A phenylalanine on one of the target's strands offers its ring to a binder, in a site that also takes in a nonpolar helix face and a stretch rich in arginine and lysine. The target is ribosome hibernation promotion factor from Staphylococcus aureus, and the binder is an 85-residue helical minibinder.

Target sequence: MIRFEIHGDNLTITDAIRNYIEEKIGKLERYFNDVPNAVAHVKVKTYSNSATKIEVTIPLKNVTLRAEERNDDLYAGIDLINNKLERQVRKYKTRINRKSRDRGDQEVFVAELQEMQETQVDNDAYDDNEIEIIRSKEFSLKPMDSEEAVLQMNLLGHDFFVFTDRETDGTSIVYRRKDGKYGLIQTSEQ

Starting binder: GKFDLSGFSKERRKQMIFLASLLIVKLAKLTKEDFDELYDIVYEAFEPEWYEDEDFEEAMDKIEEIAEKYGLSAVLDVLEDIKNQ

Structure prediction before any mutation:
């Protein structure tokens, strides 16, 4: 169960404020299959300009959830904090469910990322050439020169493109520069 | 470093993360701990329900940290050039 320790600095924590905090943030329990035994430390501080700072810290077994927000409206501030904490809970849950063995090894990961690189960004509506698309995917898997890499980068809608460089037999990258030109970084390392 | 997010779509952020990560794993053999972290960074970027600007900034900071740990100046150079556009 998530228990609350709520402290005000230059502000009285009314029952309305307490109930809103507990109801809003307490719903985080719904994201857990095994509800944690934790304490949410809530600090609410008012400044001379009527701004309110809210800090929430929830220590868990392997991670600490923490959010802070400054807002002129205390209730809006609590809503924003809850959104931040909810995102952190989902990230935490995802990482707990993913054991290190489930990730496989680095060589498999390289293959997965290369497949992601060969997925076109949503900009293919007017350039529907099946032959070019097929060649593009094959070139991503084979050594190529930098001119071919720039063409693949532009066809796929990427800002940079990692490839096996035919000139160096190593990993190289092309990227689009701010001035409209292209950069090339070649490595000799494997 | 903070990225200027005004010019970065969600798709572009995902693209930066997986392409920078691909470059890292092609240039260096990571420890299991660093690999697991990079793996999580990449796949979390594709989570539509909770991934926000704050998560992208954290992810890029971690990617740069890994690149620095393994001495991957090519990765850092590319990211710096892209970040400043």
């Amino acid at each position: 169960m998530i228990r609350f320790e709520i402290h005000g600095d230059n502000l009285t924590i009314t029952d309305a404020i307490r109930n809103y905090i507990e109801e809003k943030i307490g719903k985080l329990e719904r994201y857990f299959n095994d509800v944690p035994n934790a304490v949410a430390h809530v600090k609410v501080k008012t400044y001379s300009n009527s701004a309110t700072k809210i800090e929430v810290t929830i220590p868990l077994k392997n991670v600490t959830l923490r959010a802070e927000e400054r807002n002129d409206d205390l209730y809006a501030g609590i809503d924003l904090i809850n959104n931040k904490l909810e995102r952190q809970v989902r990230k935490y849950k995802t990482r707990i469910n993913r054991k290190s063995r489930d990730r496989g090894d680095q060589e498999v990961f390289v293959a997965e990322l290369q497949e992601m690189q060969e997925t076109q960004v949503d900009n293919d509506a007017y350039d529907d050439n099946e032959i070019e698309i097929i060649r593009s995917k094959e070139f991503s898997l084979k050594p190529m020169d930098s001119e071919e890499a720039v063409l693949q980068m532009n066809l796929l809608g990427h800002d940079f493109f990692v490839f096996t460089d035919r000139e160096t037999d190593g990993t190289s990258i092309v990227y689009r520069r701010k001035d409209g030109k292209y950069g090339l970084i070649q490595t000799s390392e494997q | 470093g903070k990225f200027d997010l005004s010019g970065f779509s969600k798709e572009r952020r995902k693209q930066m993360i997986f392409l920078a990560s691909l470059l890292i794993v092609k240039l260096a053999k990571l420890t299991k701990e660093d690999f697991d972290e990079l793996y999580d960074i990449v796949y979390e970027a594709f989570e539509p329900e909770w991934y926000e600007d704050e998560d992208f900034e954290e992810a890029m900071d971690k990617i740069e940290e890994i690149a620095e740990k393994y001495g991957l100046s090519a990765v850092l150079d590319v990211l710096e050039d892209i970040k400043n556009q």

Every structure and every effect on binding described here is computed, not measured. Each variant is built from the best design so far and compared with it, and the edited residues are always the binder's.

## Variant 1: position 18

Q: In helix 1, Phe18 rests against the target's Leu113, Met116 and Gln117. How does a variant with isoleucine in place of Phe18 bind?

A: It is predicted to bind slightly more tightly, and the edit is kept. Ile18 still meets Met116 and Gln117, while the binder's Ser21 takes over at Leu113. A smaller nonpolar side chain seems sufficient here.

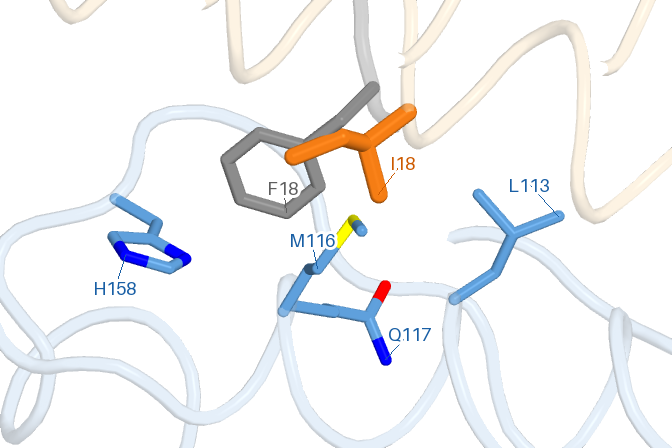
Isoleucine (orange) in place of Phe18 (gray), with the target's Leu113, Met116, Gln117 and His158 in blue. Each close-up shows one of several predicted models, with close polar atoms joined by dashes; the text follows the consensus of the predictions, so the two can differ.

## Variant 2: position 44

Q: Glu44, in helix 2, forms a salt bridge with the target's Arg95. What is the predicted effect of valine in place of Glu44?

A: Decline, so the edit is dropped. Val44 lies against the target's Lys91 and Tyr92, but the bridge is gone, and the binder's Ile18 leaves the target's Met116 and Gln117. Together, those losses may outweigh the gain.

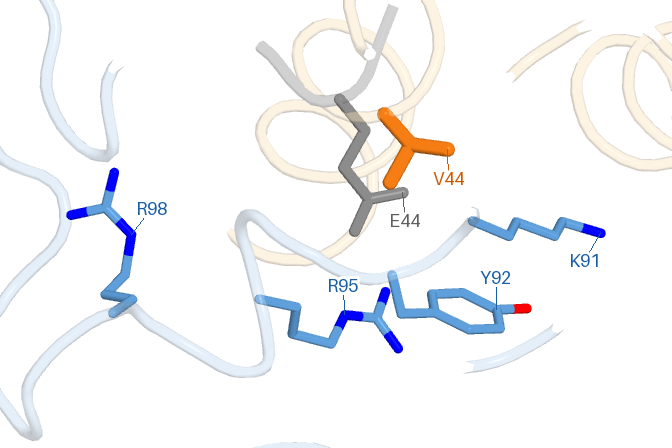
Valine in place of Glu44, with the target's Lys91, Tyr92 and Arg95.

## Variant 3: position 46

Q: Phe46, in helix 2, touches the target's Met116. What's the verdict on lysine in place of Phe46?

A: Indifferent: no real change is predicted, and the variant is set aside. Lys46 also reaches Met116, probably because its long carbon chain can stand in for the ring.

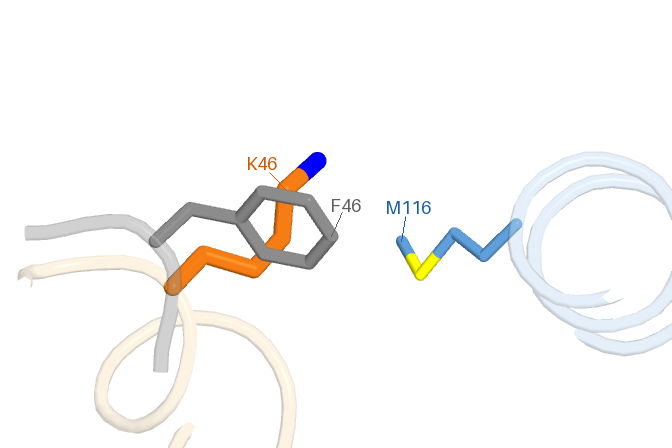
Lysine in place of Phe46, with the target's Met116.

## Variant 4: position 55

Q: Asp55, in helix 3, pairs with the target's Arg87 and Lys91. How would tryptophan in place of Asp55 change engagement?

A: It greatly weakens predicted engagement, so Asp55 stays. The variant cannot be placed reliably on the target, leaving its contacts unknown. A bulky neutral ring is plausibly a poor substitute for a carboxylate between two positive charges.

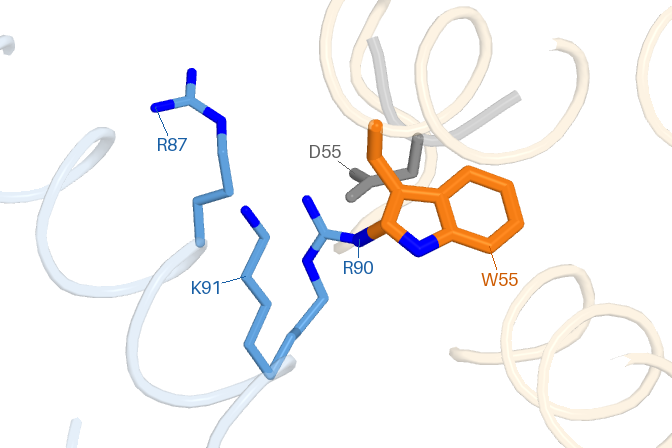
Tryptophan in place of Asp55, with the target's Arg87, Arg90 and Lys91.

## Variant 5: positions 19 and 46

Q: Leu19, in helix 1, contacts the target's Phe160 and Val162, and Phe46 contacts its Met116. Would alanine in place of Leu19, with lysine in place of Phe46, compromise the hold?

A: Unlikely; the hold is predicted to tighten, and both edits carry forward. Ala19 keeps Phe160, Lys46 keeps Met116, and the binder's Arg12, Leu23 and Ile82 gain contacts with the target's Arg176, Thr171 and Tyr175, respectively. Lys46 alone made no difference, which points to Ala19 or the combination. A smaller side chain may let the helix settle against the strands.

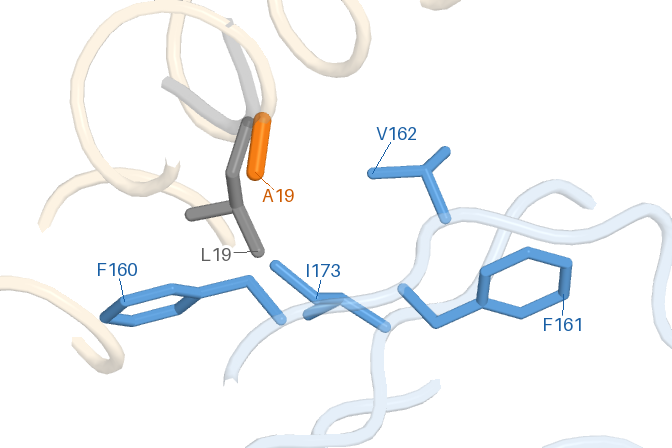
Alanine in place of Leu19, with the target's Phe160, Val162 and Ile173.

## Variant 6: position 30

Q: Leu30, in a loop, hydrogen-bonds through its backbone to the target's Gln106. Would tyrosine in place of Leu30 be a step backward?

A: No, the prediction is more like standing still, and leucine stays. Tyr30 leans on Gln106 while its backbone bonds to the target's Arg103, apparently an even trade.

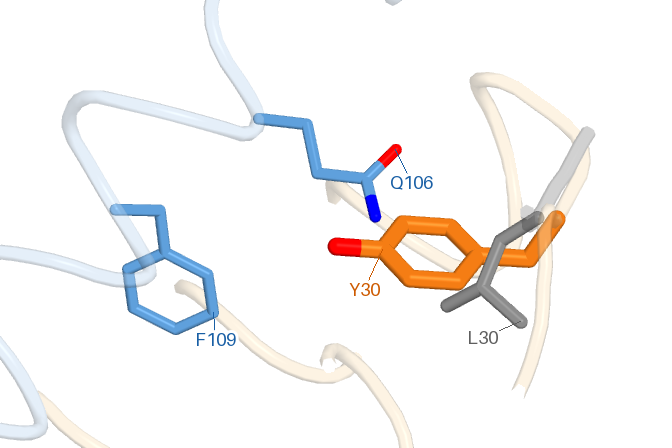
Tyrosine in place of Leu30, with the target's Gln106 and Phe109.

## Variant 7: position 30

Q: At that same backbone link to the target's Gln106, how does a variant with serine in place of Leu30 bind?

A: It is predicted to bind much as the best design so far does, and is not kept. Ser30 only grazes Gln106, but the binder's Thr31 now hydrogen-bonds to that residue, which may compensate.

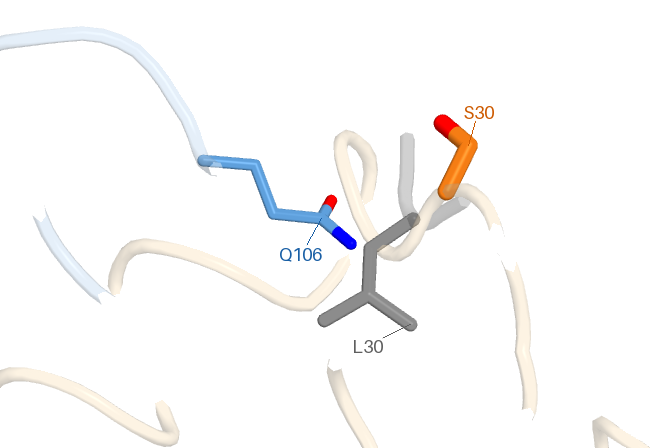
Serine in place of Leu30, with the target's Gln106.

## Variant 8: position 12

Q: Arg12, in helix 1, forms a salt bridge with the target's Asp159, touches its Phe160 and bonds to its Arg176 backbone. What is the predicted consequence of glutamate in place of Arg12?

A: Essentially none, and arginine stays. Glu12 gives up those contacts and puts a negative charge near Asp159. The contacts do not explain why this is tolerated.

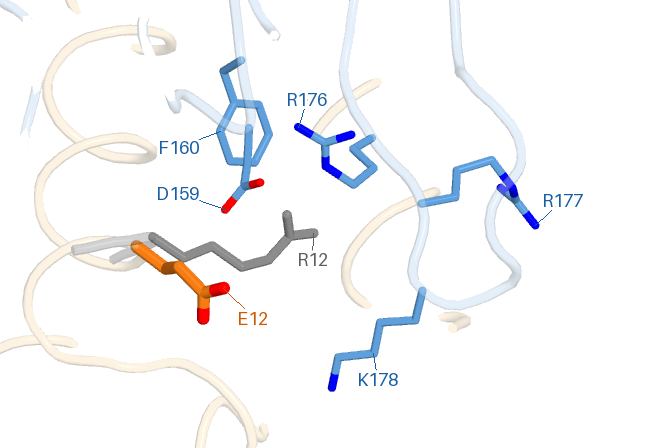
Glutamate in place of Arg12, with the target's Asp159, Phe160 and Arg176.

## Variant 9: position 15

Q: Gln15, in helix 1, lies against the target's His158 and bonds to its Asp159 backbone. What's the verdict on serine in place of Gln15?

A: Indifferent: computed binding hardly moves, and glutamine stays. Ser15 bonds to the target's backbone at Asp159 and Phe160, so a short hydroxyl seems able to replace the amide.

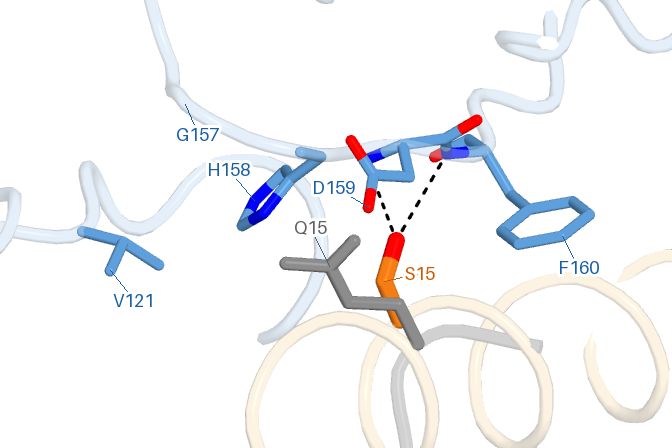
Serine in place of Gln15, with the target's His158, Asp159 and Phe160.

## Variant 10: position 30

Q: How would tryptophan in place of Leu30, whose backbone bonds to the target's Gln106, change engagement?

A: It leaves modelled engagement about the same, and is not adopted. Trp30 loses that bond and merely brushes the target's Arg103. A new hydrogen bond from the binder's Lys26 to the target's Gln114 may help offset the loss.

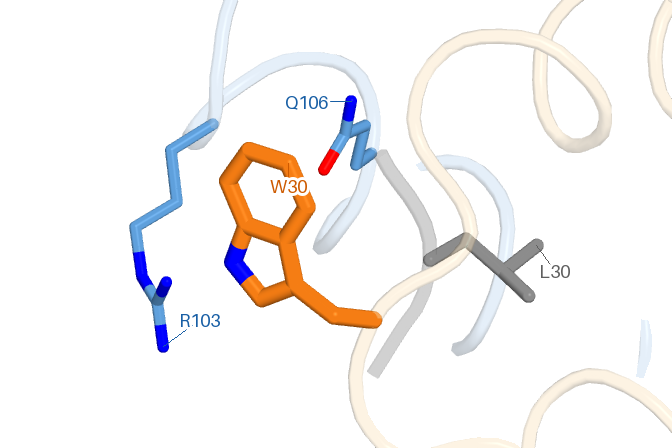
Tryptophan in place of Leu30, with the target's Arg103 and Gln106.

## Variant 11: position 21

Q: Ser21, in helix 1, touches the target's Leu113. Would methionine in place of Ser21 compromise the hold?

A: Unlikely; the hold is expected to stay much the same, and serine remains. Met21 still meets only Leu113, so its extra length appears to add little.

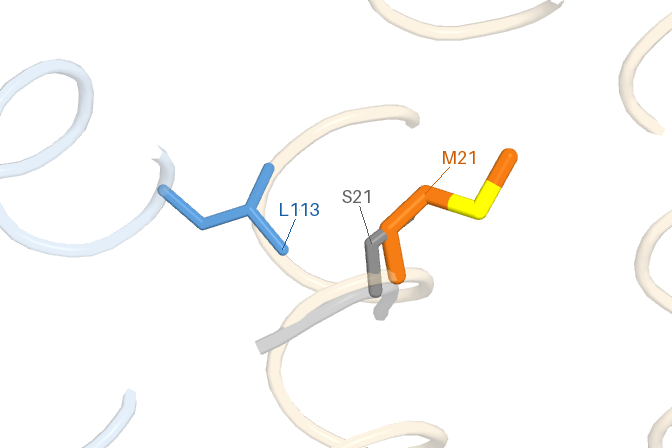
Methionine in place of Ser21, with the target's Leu113.

## Variant 12: positions 4 and 15

Q: Loop residue Asp4 pairs with the target's Lys178, and Gln15 meets its His158 and Asp159. Would tyrosine in place of Asp4, with tryptophan in place of Gln15, be a step backward?

A: No, predicted binding stands roughly still, and neither edit is kept. Tyr4 finds no lasting partner, while Trp15 spreads over the target's Met116, Gln117, Val121 and His158. Added packing may balance lost polar bonds, but the two effects cannot be separated.

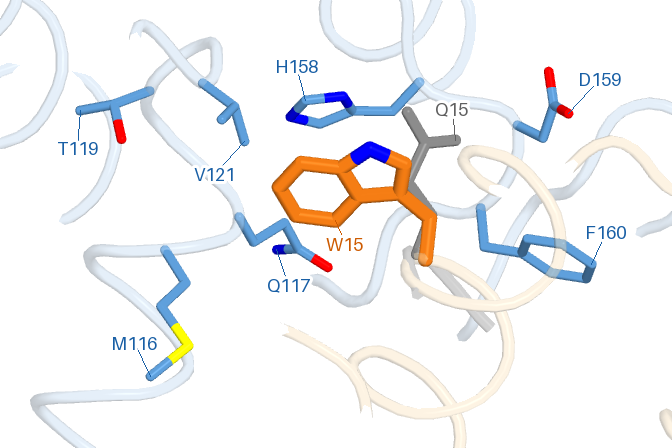
Tryptophan in place of Gln15, with the target's Met116, Gln117, Val121 and His158.

## Variant 13: position 44

Q: With Ala19 and Lys46 now in the binder, Glu44 still pairs with the target's Arg95. How does a variant with valine in place of Glu44 bind in this setting?

A: It is predicted to bind more tightly than the best design so far, and the edit is kept. Val44 rests on the target's Lys91, and the binder's Tyr43 moves onto the target's Thr94. The same edit hurt earlier, so the value of trading this salt bridge for packing seems to depend on positions 19 and 46, singly or together.

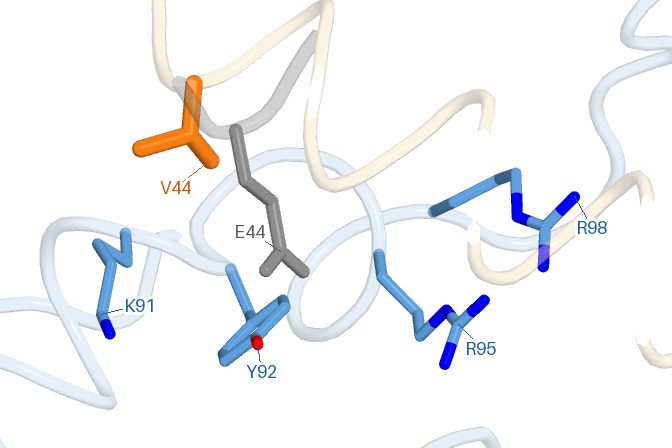
Valine in place of Glu44, with the target's Lys91, Tyr92, Arg95 and Arg98.

## Variant 14: position 50

Q: Loop residue Trp50 lies against the target's Arg90. What is the predicted effect of glutamate in place of Trp50?

A: Decline, so tryptophan stays. Glu50 leaves Arg90 and scarcely reaches the target's Lys93. A broad ring against arginine probably offers more than a charge without a firm partner.

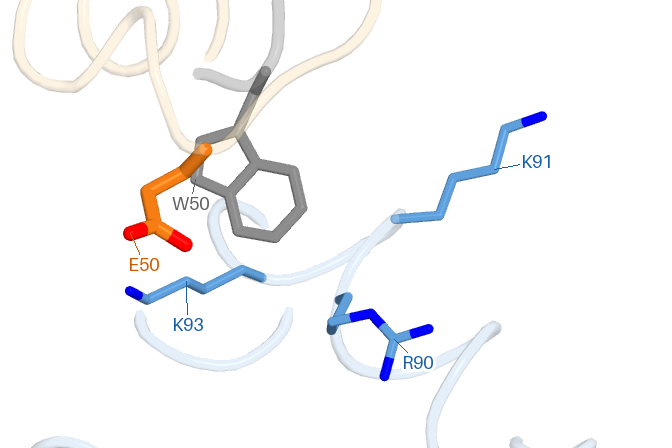
Glutamate in place of Trp50, with the target's Arg90, Lys91 and Lys93.

## Variant 15: position 27

Q: Leu27 ends helix 1 and contacts the target's Thr187. What's the verdict on glutamine in place of Leu27?

A: Indifferent: no real change is predicted, and leucine stays. Gln27 makes only a glancing contact with Thr187, suggesting that packing here contributes little.

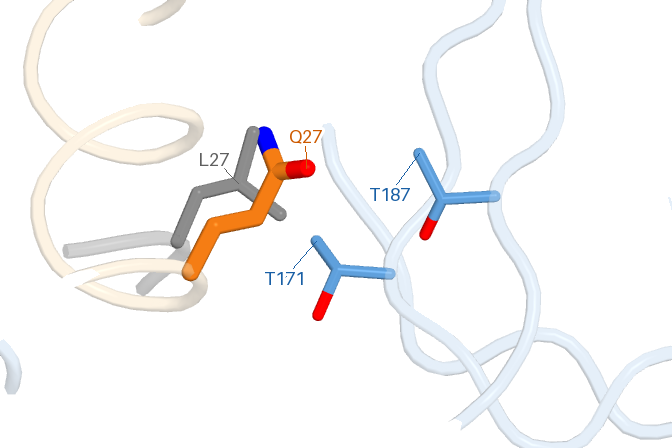
Glutamine in place of Leu27, with the target's Thr171 and Thr187.

## Variant 16: positions 8 and 12

Q: Loop residue Phe8 has no regular target partner, while Arg12 engages the target's Asp159, Phe160 and Arg176. How would glutamine in place of Phe8, with phenylalanine in place of Arg12, change engagement?

A: The pair leaves predicted engagement about unchanged, and neither edit is kept. Gln8 skims the target's Lys178, and Phe12 rests on Asp159 and Phe160 without arginine's polar bonds. Again the salt bridge looks dispensable.

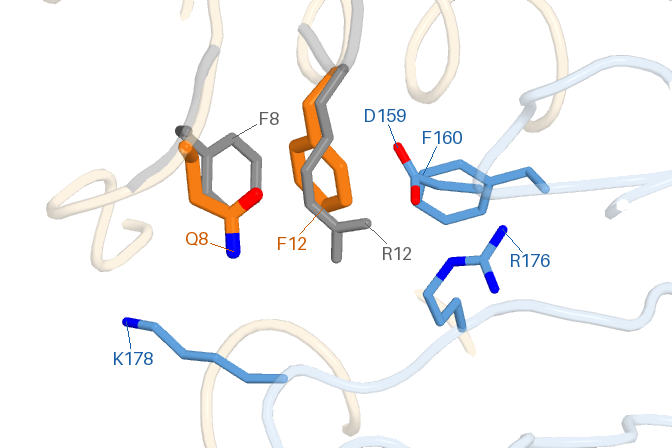
Phenylalanine in place of Arg12 and glutamine in place of Phe8, with the target's Asp159, Phe160 and Lys178.

## Variant 17: position 30

Q: Would threonine in place of Leu30, at the backbone bond to the target's Gln106, compromise the hold?

A: Yes, the predicted hold is far weaker, and leucine stays. No trustworthy bound arrangement emerges, so contacts cannot explain it. Unlike leucine, tyrosine, serine and tryptophan, threonine branches right beside the backbone and might distort the loop, though this is conjecture.

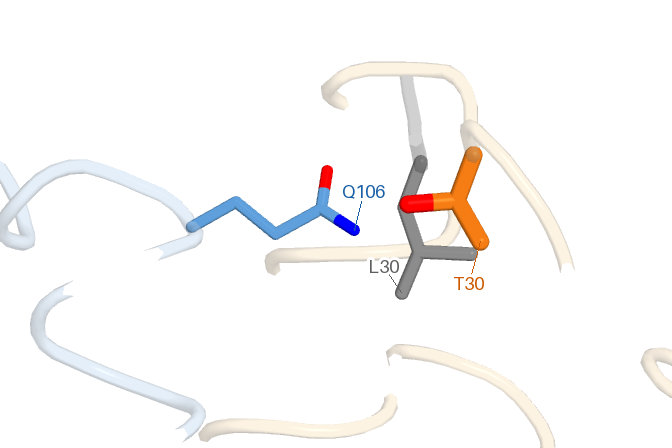
Threonine in place of Leu30, with the target's Gln106.

## Variant 18: position 6

Q: Loop residue Ser6 only just reaches the target's Lys178. Would tyrosine in place of Ser6 be a step backward?

A: Yes, predicted binding worsens, and serine stays. Tyr6 touches Lys178 just as lightly, so the local contacts give no explanation. The binder's Leu23 loses the target's Val162 and Ile173, which may reflect a shift of helix 1.

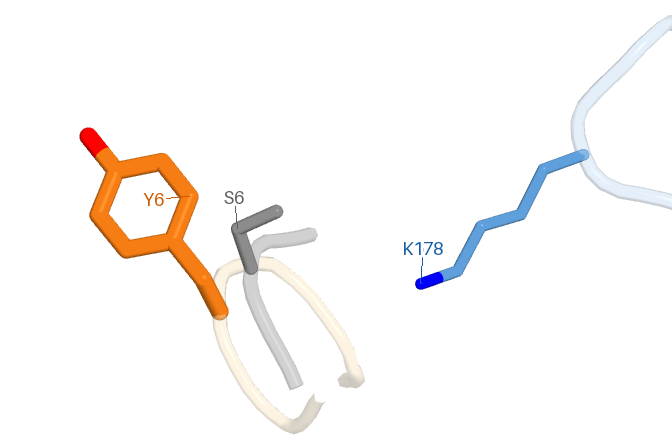
Tyrosine in place of Ser6, with the target's Lys178.

## The best design and what the target wants

Variant 13 is the best overall, with predicted binding far better than the start's. It carries isoleucine in place of Phe18, alanine in place of Leu19, valine in place of Glu44 and lysine in place of Phe46.

Final binder: GKFDLSGFSKERRKQMIIAASLLIVKLAKLTKEDFDELYDIVYVAKEPEWYEDEDFEEAMDKIEEIAEKYGLSAVLDVLEDIKNQ

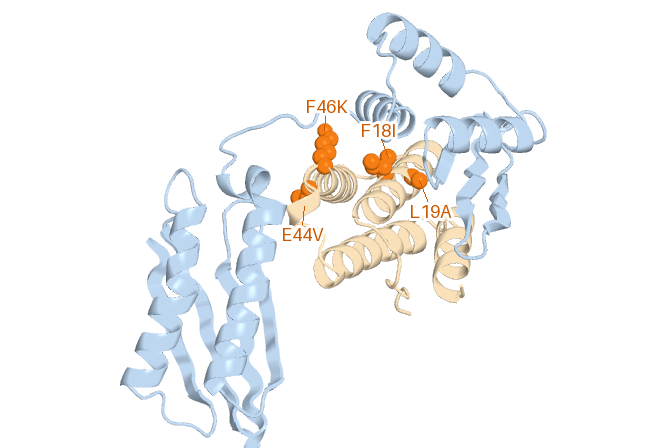
The whole final complex, with the target pale blue, the binder pale orange and side chains that differ from the start as orange spheres.

Along helix 1, the predictions favor modest nonpolar side chains: Ile18 against the target's Met116, and Ala19 against its Phe160. The binder's Leu22, Leu23, Val78 and Ile82 also cover the strands, while its Val25, Phe35, Tyr39 and Val42 surround the target's Phe109, although no variant tests these positions.

At the target's basic helix, the predictions favor an acid at binder position 55, facing Lys91, and an aromatic ring at 50, facing Arg90. Valine at 44 is favored only in the design carrying Ala19 and Lys46. Binder positions 12, 15, 21, 27 and 46 accept quite different side chains with little predicted change.

The predictions argue against tryptophan at 55, glutamate at 50, threonine at 30 and tyrosine at 6. Overall, they favor compact packing on the target's nonpolar surfaces, with negative charge placed where it can reach a positive partner.